# Fitting a Minibinder to an ABC Transporter ATPase

The binding site on this ABC transporter ATPase from Ornithobacterium rhinotracheale posed a mixed chemical problem. Nonpolar side chains lay among lysines and arginines, close to backbone groups available for hydrogen bonding. A binder had to cover the nonpolar surface without leaving buried polar groups unpartnered.

Target sequence: MISEYFTTFPPEARLWIFMGERSFSPEEEKFIDEKLNNFLPEWNAHGKEMKAEFKILYHQFIVLVADESFTVASGCSIDSLTRVFKSLEQDLNLKLTNRMLIPFKADDKIETLTLKAFSQAVKNKEISSETIVFDNSVANLQDFRQKWELPLAQSWAKKFL

Starting binder, 63 residues: SQFEEIAKLLFDALDMNQIYGDRDAIRRKLEEAKALVKKYDLSDEDRRLIGFVIDDVENLLAQ

Predicted structure:
């Protein structure tokens, strides 16, 4: 359950979501896990270590949180975060930062569509008001717990109905 | 296409918000997208879909 993740972090903790353009293989998840576990101990802002954790969810999302009550992320620290994800994209030959795809659940898998294709799928009833959709734009832990994963009718995308 | 050009600006703005929290960059991309909506003769459906994403960006800026 999402409420079981990041339990030592405050609700205002800063959060980043990176989505694979397709689901990860078990070998790819192991590689991501190793790379991020090597990165996090060296990740710092203003010369101070960041308190951070990550999870790989649904074999397709990488969710990373940082507790800014200890050290606030700087432009340089965010640049280093971006660089490690660009390195992952190159190593895996897989895009992780393309936000023009709208993610939703279909038959226990994550599927993605462009804005126009998503709208058409809703009109065609291929995506229903009860279909779980994701809001990868959430930027703190409270919004992640409340808004990241919701039925379409209760989500950011309810206007498509 | 003209639709894809505008959509890219808006999704880039959402990206800039999550990754960097750079409100000035978000505002610039939003204003550029709005200017293109006025400039281009988009279909009613394309205008409606772009409008949904504009609203999403504006809600983020209001927080």
């Amino acid at each position: 359950m999402i409420s079981e993740y990041f339990t030592t972090f405050p609700p205002e903790a800063r959060l980043w979501i990176f989505m694979g353009e397709r689901s990860f293989s078990p070998e790819e998840e192991k590689f991501i896990d190793e790379k991020l576990n090597n990165f996090l101990p060296e990740w710092n802002a203003h010369g101070k270590e960041m308190k951070a954790e990550f999870k790989i969810l649904y074999h397709q999302f990488i969710v990373l949180v940082a507790d800014e009550s200890f050290t606030v992320a700087s432009g340089c620290s965010i640049d280093s975060l971006t660089r490690v994800f660009k390195s992952l994209e190159q190593d895996l030959n897989l895009k992780l930062t393309n936000r023009m795809l709208i993610p939703f659940k279909a038959d226990d898998k994550i599927e993605t569509l462009t804005l126009k294709a998503f709208s058409q799928a809703v009109k065609n009833k291929e995506i229903s008001s009860e279909t779980i959709v994701f809001d990868n734009s959430v930027a703190n832990l409270q919004d992640f717990r409340q808004k990241w994963e919701l039925p379409l009718a209760q989500s950011w995308a309810k206007k498509f109905l | 296409s003209q639709f894809e050009e505008i959509a890219k600006l808006l999704f880039d703005a959402l990206d800039m918000n999550q990754i960097y929290g750079d409100r000035d960059a978000i505002r610039r991309k939003l204003e550029e997208a709005k200017a293109l909506v006025k400039k281009y003769d988009l279909s009613d459906e394309d205008r409606r879909l772009i409008g949904f994403v504009i609203d999403d960006v504006e809600n983020l800026l209001a927080q």

The binder met the target through helices 1 and 3, and each mutant was made from the best design so far and compared with it. All structures and binding effects were computed, so experiments might tell a different story.

## 1. E45L

E45L left the design an equally good binder in the prediction. Glu45, in helix 3, had formed a hydrogen bond with target Ser119 and a salt bridge with target Lys123, whereas leucine only grazed that lysine. These polar contacts apparently added little, and the starting design was retained.

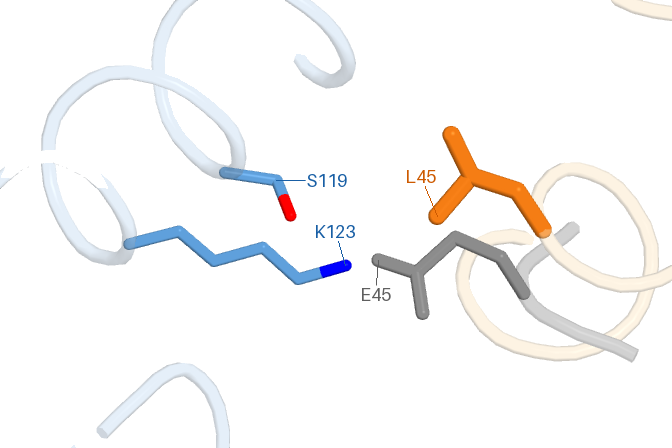
E45L is shown near target Ser119 and Lys123, with the old side chain gray, the new one orange and target residues blue. Here and below, any dashes link polar atoms that lie close in one sampled model; some don't hold up in repeat predictions, and the text doesn't count them.

## 2. L49W

Relative to the best design so far, L49W made the modelled interaction far weaker. Leu49, in helix 3, had nestled among target Leu115, Lys116, Ser119 and Phe160. Tryptophan exchanged target Lys116 for Lys159, while binder Lys8, Phe52 and Val53 each lost packing. The bulky indole probably wedged the surfaces apart, and leucine stayed.

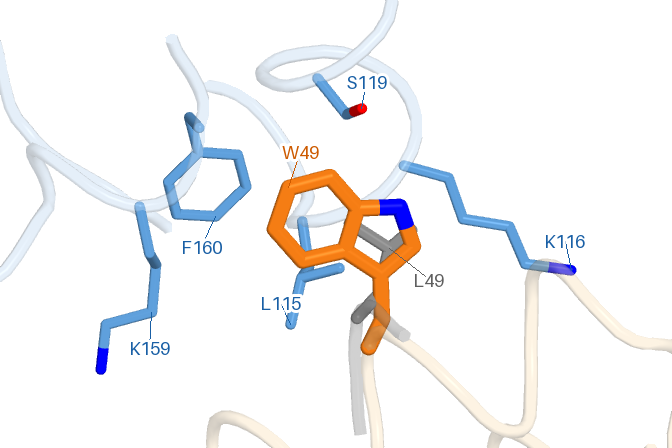
L49W is shown among target Leu115, Lys116, Ser119, Lys159 and Phe160.

## 3. D15P

D15P was expected to lower affinity and was not kept. Asp15, in helix 1, had paired with target Arg99, but proline merely brushed target Ser137. Although binder Asp12 took over the salt bridge, binder Gln18 lost contacts with target Arg14, Trp16 and Arg99. Lacking an amide hydrogen, proline may have distorted the helix.

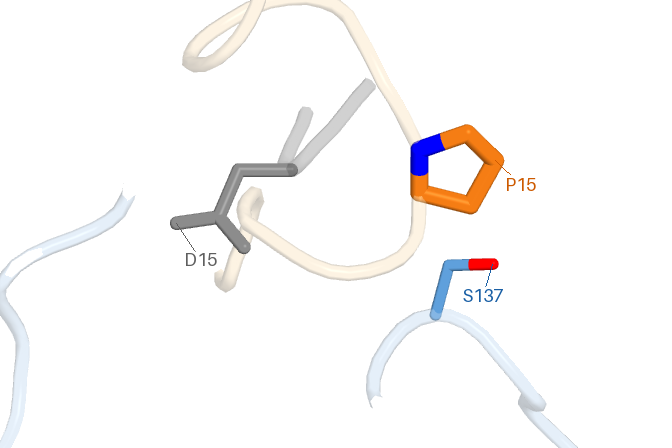
D15P is shown near target Ser137, with the old binder superimposed on the new pose.

## 4. Q18E

Carrying Q18E, the binder formed a weaker predicted interaction. Gln18, in helix 1, had hydrogen-bonded to the backbone of target Ile17, Asn136 and Val138. Glutamate made only a salt bridge with target Arg99, and binder Ile19 lost its backbone hydrogen bond to target Trp16. A carboxylate cannot donate hydrogen bonds as an amide does, which likely undid the network. Glutamine was retained.

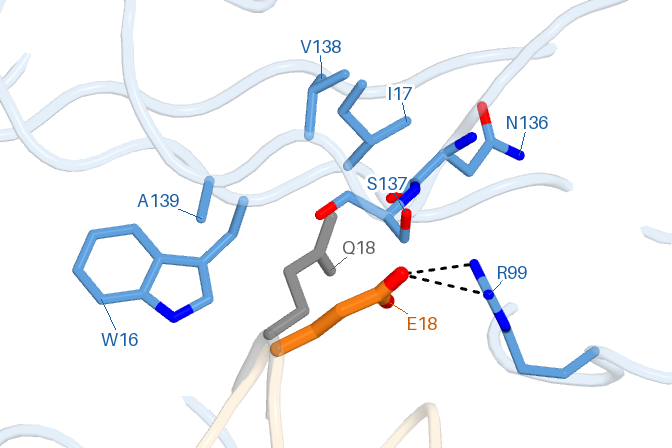
Q18E is shown with target Trp16, Ile17, Arg99 and Asn136 through Ala139.

## 5. K8W

Computationally, the K8W mutant bound more favorably and became the best design so far. Both lysine and tryptophan at this helix 1 position lay against target Met100, but a broad, flat group may have covered the methionine better. The gain came despite the loss of a hydrogen bond between binder Gln18 and target Arg99.

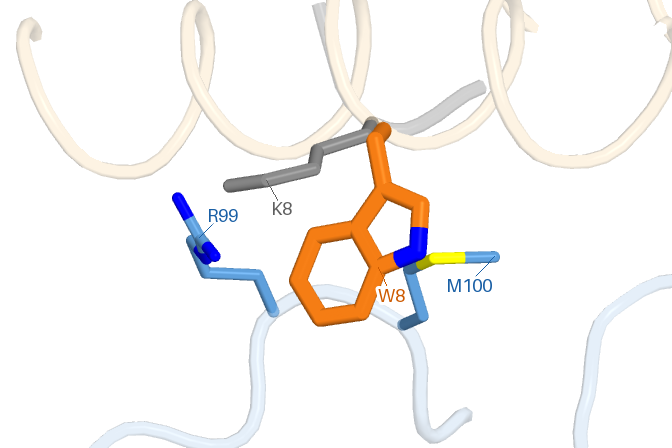
K8W is shown beside target Arg99 and Met100.

## 6. F11M

Introducing F11M brought a decline in predicted binding. Phe11, in helix 1, had spanned target Arg99, Met100 and Leu115, and methionine reached only the first two. A new contact between binder Ala7 and target Met100 did not compensate. The rigid ring presumably filled this space better, and it stayed.

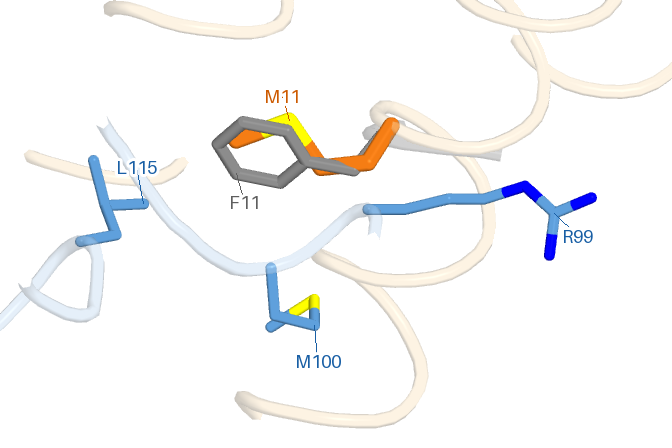
F11M is shown with target Arg99, Met100 and Leu115.

## 7. D56W

D56W made the design a stronger binder in the model and was carried forward. Asp56, in helix 3, had scarcely reached target Trp156, whereas tryptophan rested against target Asp135, Ser137 and Trp156. Binder Phe11 lost contact with target Arg99. The added packing probably outweighed this, perhaps helped by removing a negative charge near the target aspartate.

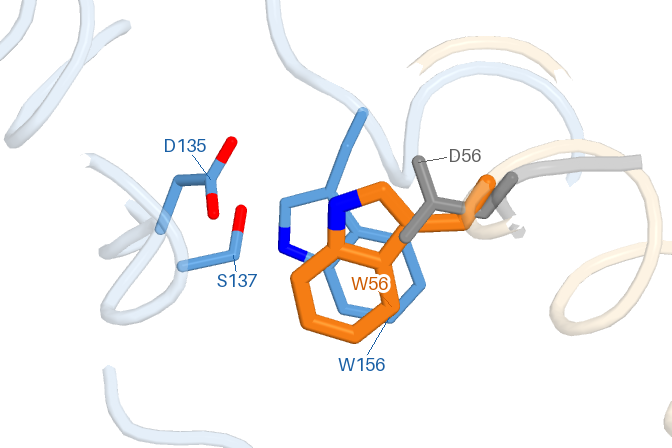
D56W is shown with target Asp135, Ser137 and Trp156.

## 8. F52I

Compared with the best design so far, F52I strengthened the computed interaction and was adopted. In helix 3, isoleucine preserved the ring's contacts with target Lys159 and Phe160 and added target Trp156. Binder Arg48 gained hydrogen bonds to target Ser119 and the backbone of target Lys159, and binder Phe11 regained target Arg99. The smaller side chain may have let the helix settle closer.

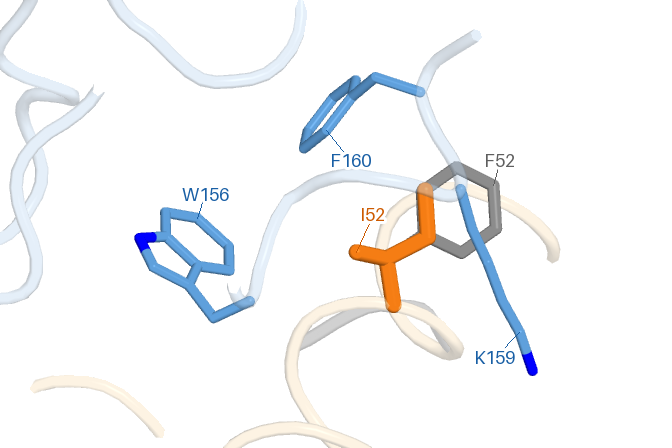
F52I is shown with target Trp156, Lys159 and Phe160.

## 9. F3M

F3M was expected to leave affinity intact. Phe3, in helix 1, had touched target Leu115 and Lys116, and methionine kept only the lysine. Binder Phe11 and Asp15 also lost their contacts with target Arg99. The contacts did not explain why these losses were tolerated, and the mutation was set aside.

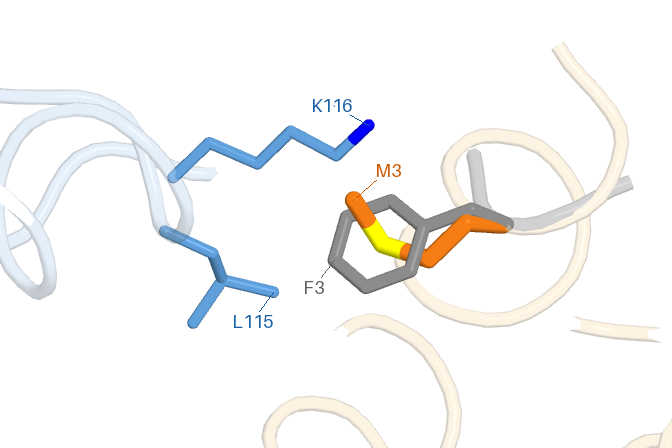
F3M is shown beside target Leu115 and Lys116.

## 10. R48Q

With R48Q, the predicted interaction matched that of the best design so far. Arg48, in helix 3, had hydrogen-bonded to target Ser119 and Lys159 but sat near the positive charge of target Lys123. Glutamine made no lasting contact, so relief from repulsion may have offset the lost bonds. Arginine remained.

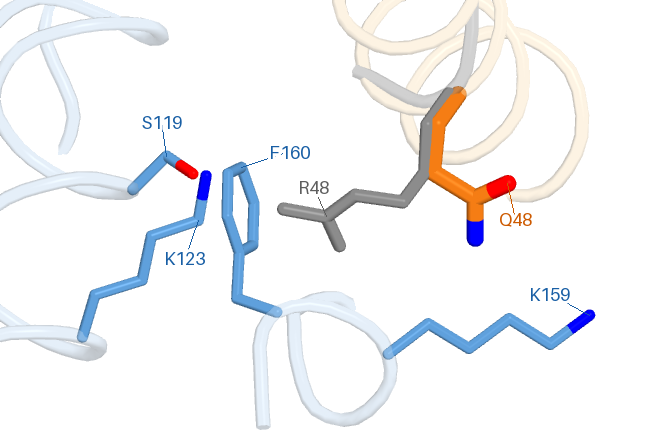
R48Q is shown with target Ser119, Lys123, Lys159 and Phe160.

## 11. W8R

In the calculation, the W8R mutant bound comparably to the best design so far, which kept its tryptophan. Arginine also lay against target Met100. Its guanidinium group is planar like an indole, which might explain why it could stand in for tryptophan where lysine had fared worse.

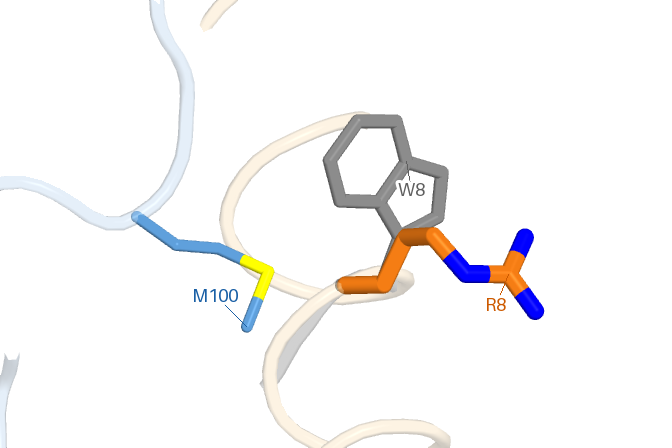
W8R is shown beside target Met100.

## 12. E4F

Introducing E4F produced no appreciable shift in predicted binding. Glu4, in helix 1, had only skimmed target Met100, while phenylalanine made fuller contact. With binder Trp8 and Phe11 already on that methionine, another ring perhaps had little left to bury, and it was not adopted.

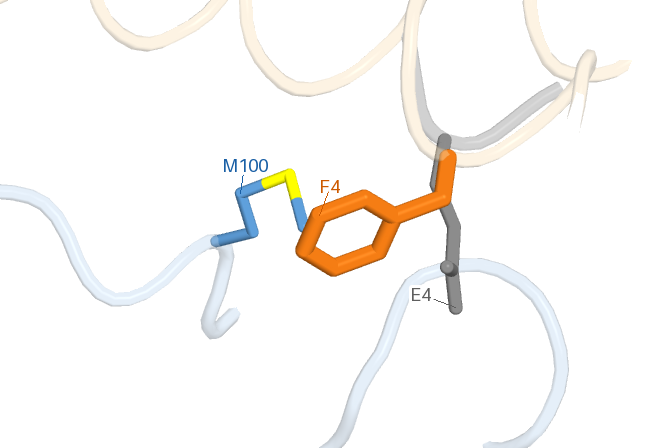
E4F is shown beside target Met100.

## 13. D15E

D15E left an equally good binder in the model and was not carried forward. The longer side chain traded its salt bridge with target Arg99 for a hydrogen bond to the backbone of target Asn98. This tolerance supported the inference that proline had harmed helix 1 through its backbone geometry.

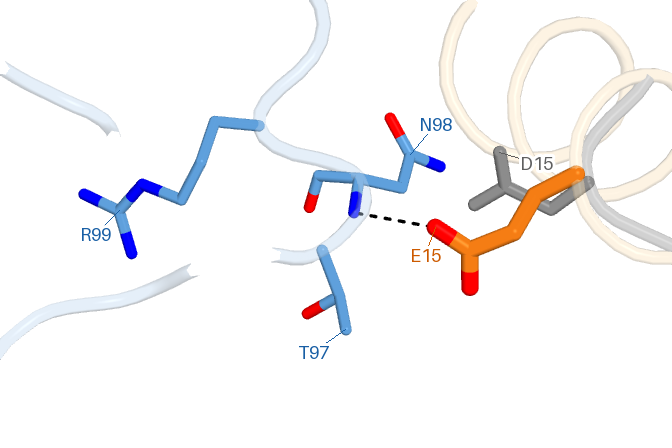
D15E is shown with target Thr97, Asn98 and Arg99.

## 14. E45R

E45R made the computed interaction neither stronger nor weaker, so glutamate stayed. Arginine gave up target Ser119 and Lys123 and hydrogen-bonded to the backbone of target Lys116. Acidic, nonpolar and basic residues had thus performed alike here, suggesting little dependence on charge.

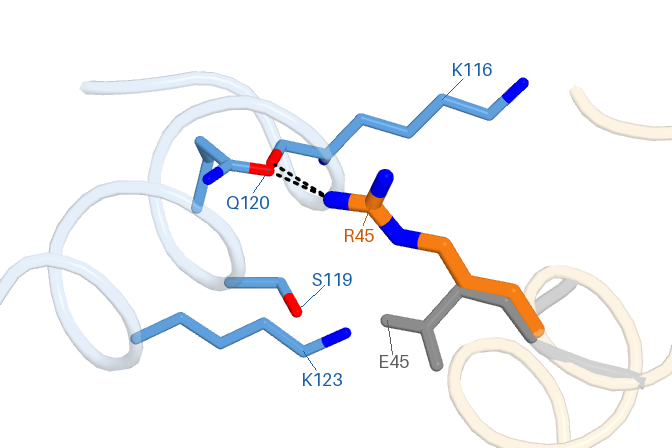
E45R is shown with target Lys116, Ser119, Gln120 and Lys123.

## 15. F3L

F3L was expected to preserve affinity and was not adopted. Like methionine, leucine kept contact with target Lys116 but lost target Leu115. Binder Phe11 and Val53 still covered the latter, possibly making the ring at position 3 redundant.

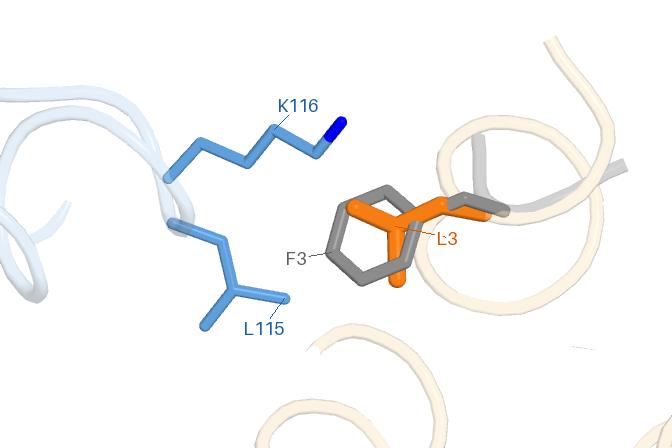
F3L is shown beside target Leu115 and Lys116.

## 16. W56F

Carrying W56F, the binder matched the best design so far in predicted strength, and tryptophan was retained. Phenylalanine still rested on target Asp135 and Trp156, but lost packing with target Ser137 and the hydrogen bonds that tryptophan by now made to target Asp135 and Ser137. Aromatic packing therefore seemed to matter more than those bonds.

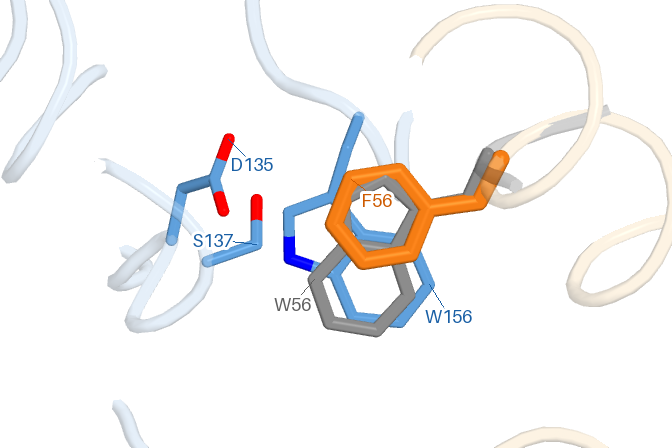
W56F is shown with target Asp135, Ser137 and Trp156.

## What this target wants from a binder

The best design overall combined K8W, D56W and F52I. It was predicted to bind far better than the start, with a confidently modelled interface.

Final sequence: SQFEEIAWLLFDALDMNQIYGDRDAIRRKLEEAKALVKKYDLSDEDRRLIGIVIDWVENLLAQ

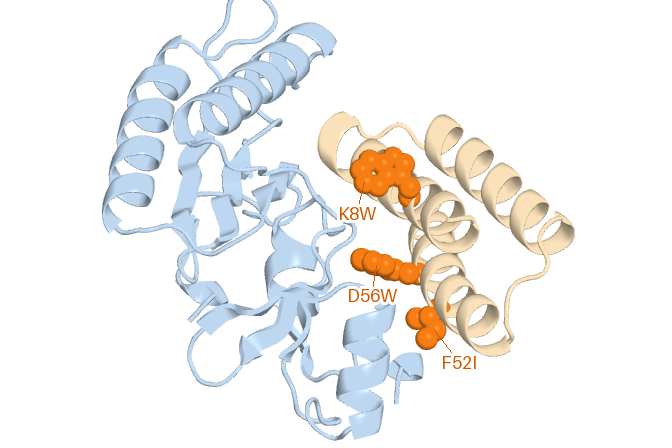
The final complex is shown with the target pale blue, the binder pale orange and side chains that differ from the start as orange spheres.

On binder helix 1, the predictions favored glutamine at 18 to hydrogen-bond with the target backbone, phenylalanine at 11 to span target Met100 and Leu115, and tryptophan or arginine at 8 over that methionine. On helix 3, they favored leucine at 49, isoleucine at 52 and an aromatic ring at 56, together covering the target surface around Trp156 and Phe160.

Binder positions 3, 4, 45 and 48 tolerated the substitutions tried, and 15 accepted either acidic residue. The predictions disfavored proline at 15, a carboxylate at 18, methionine at 11 and, most strongly, the bulk of tryptophan at 49.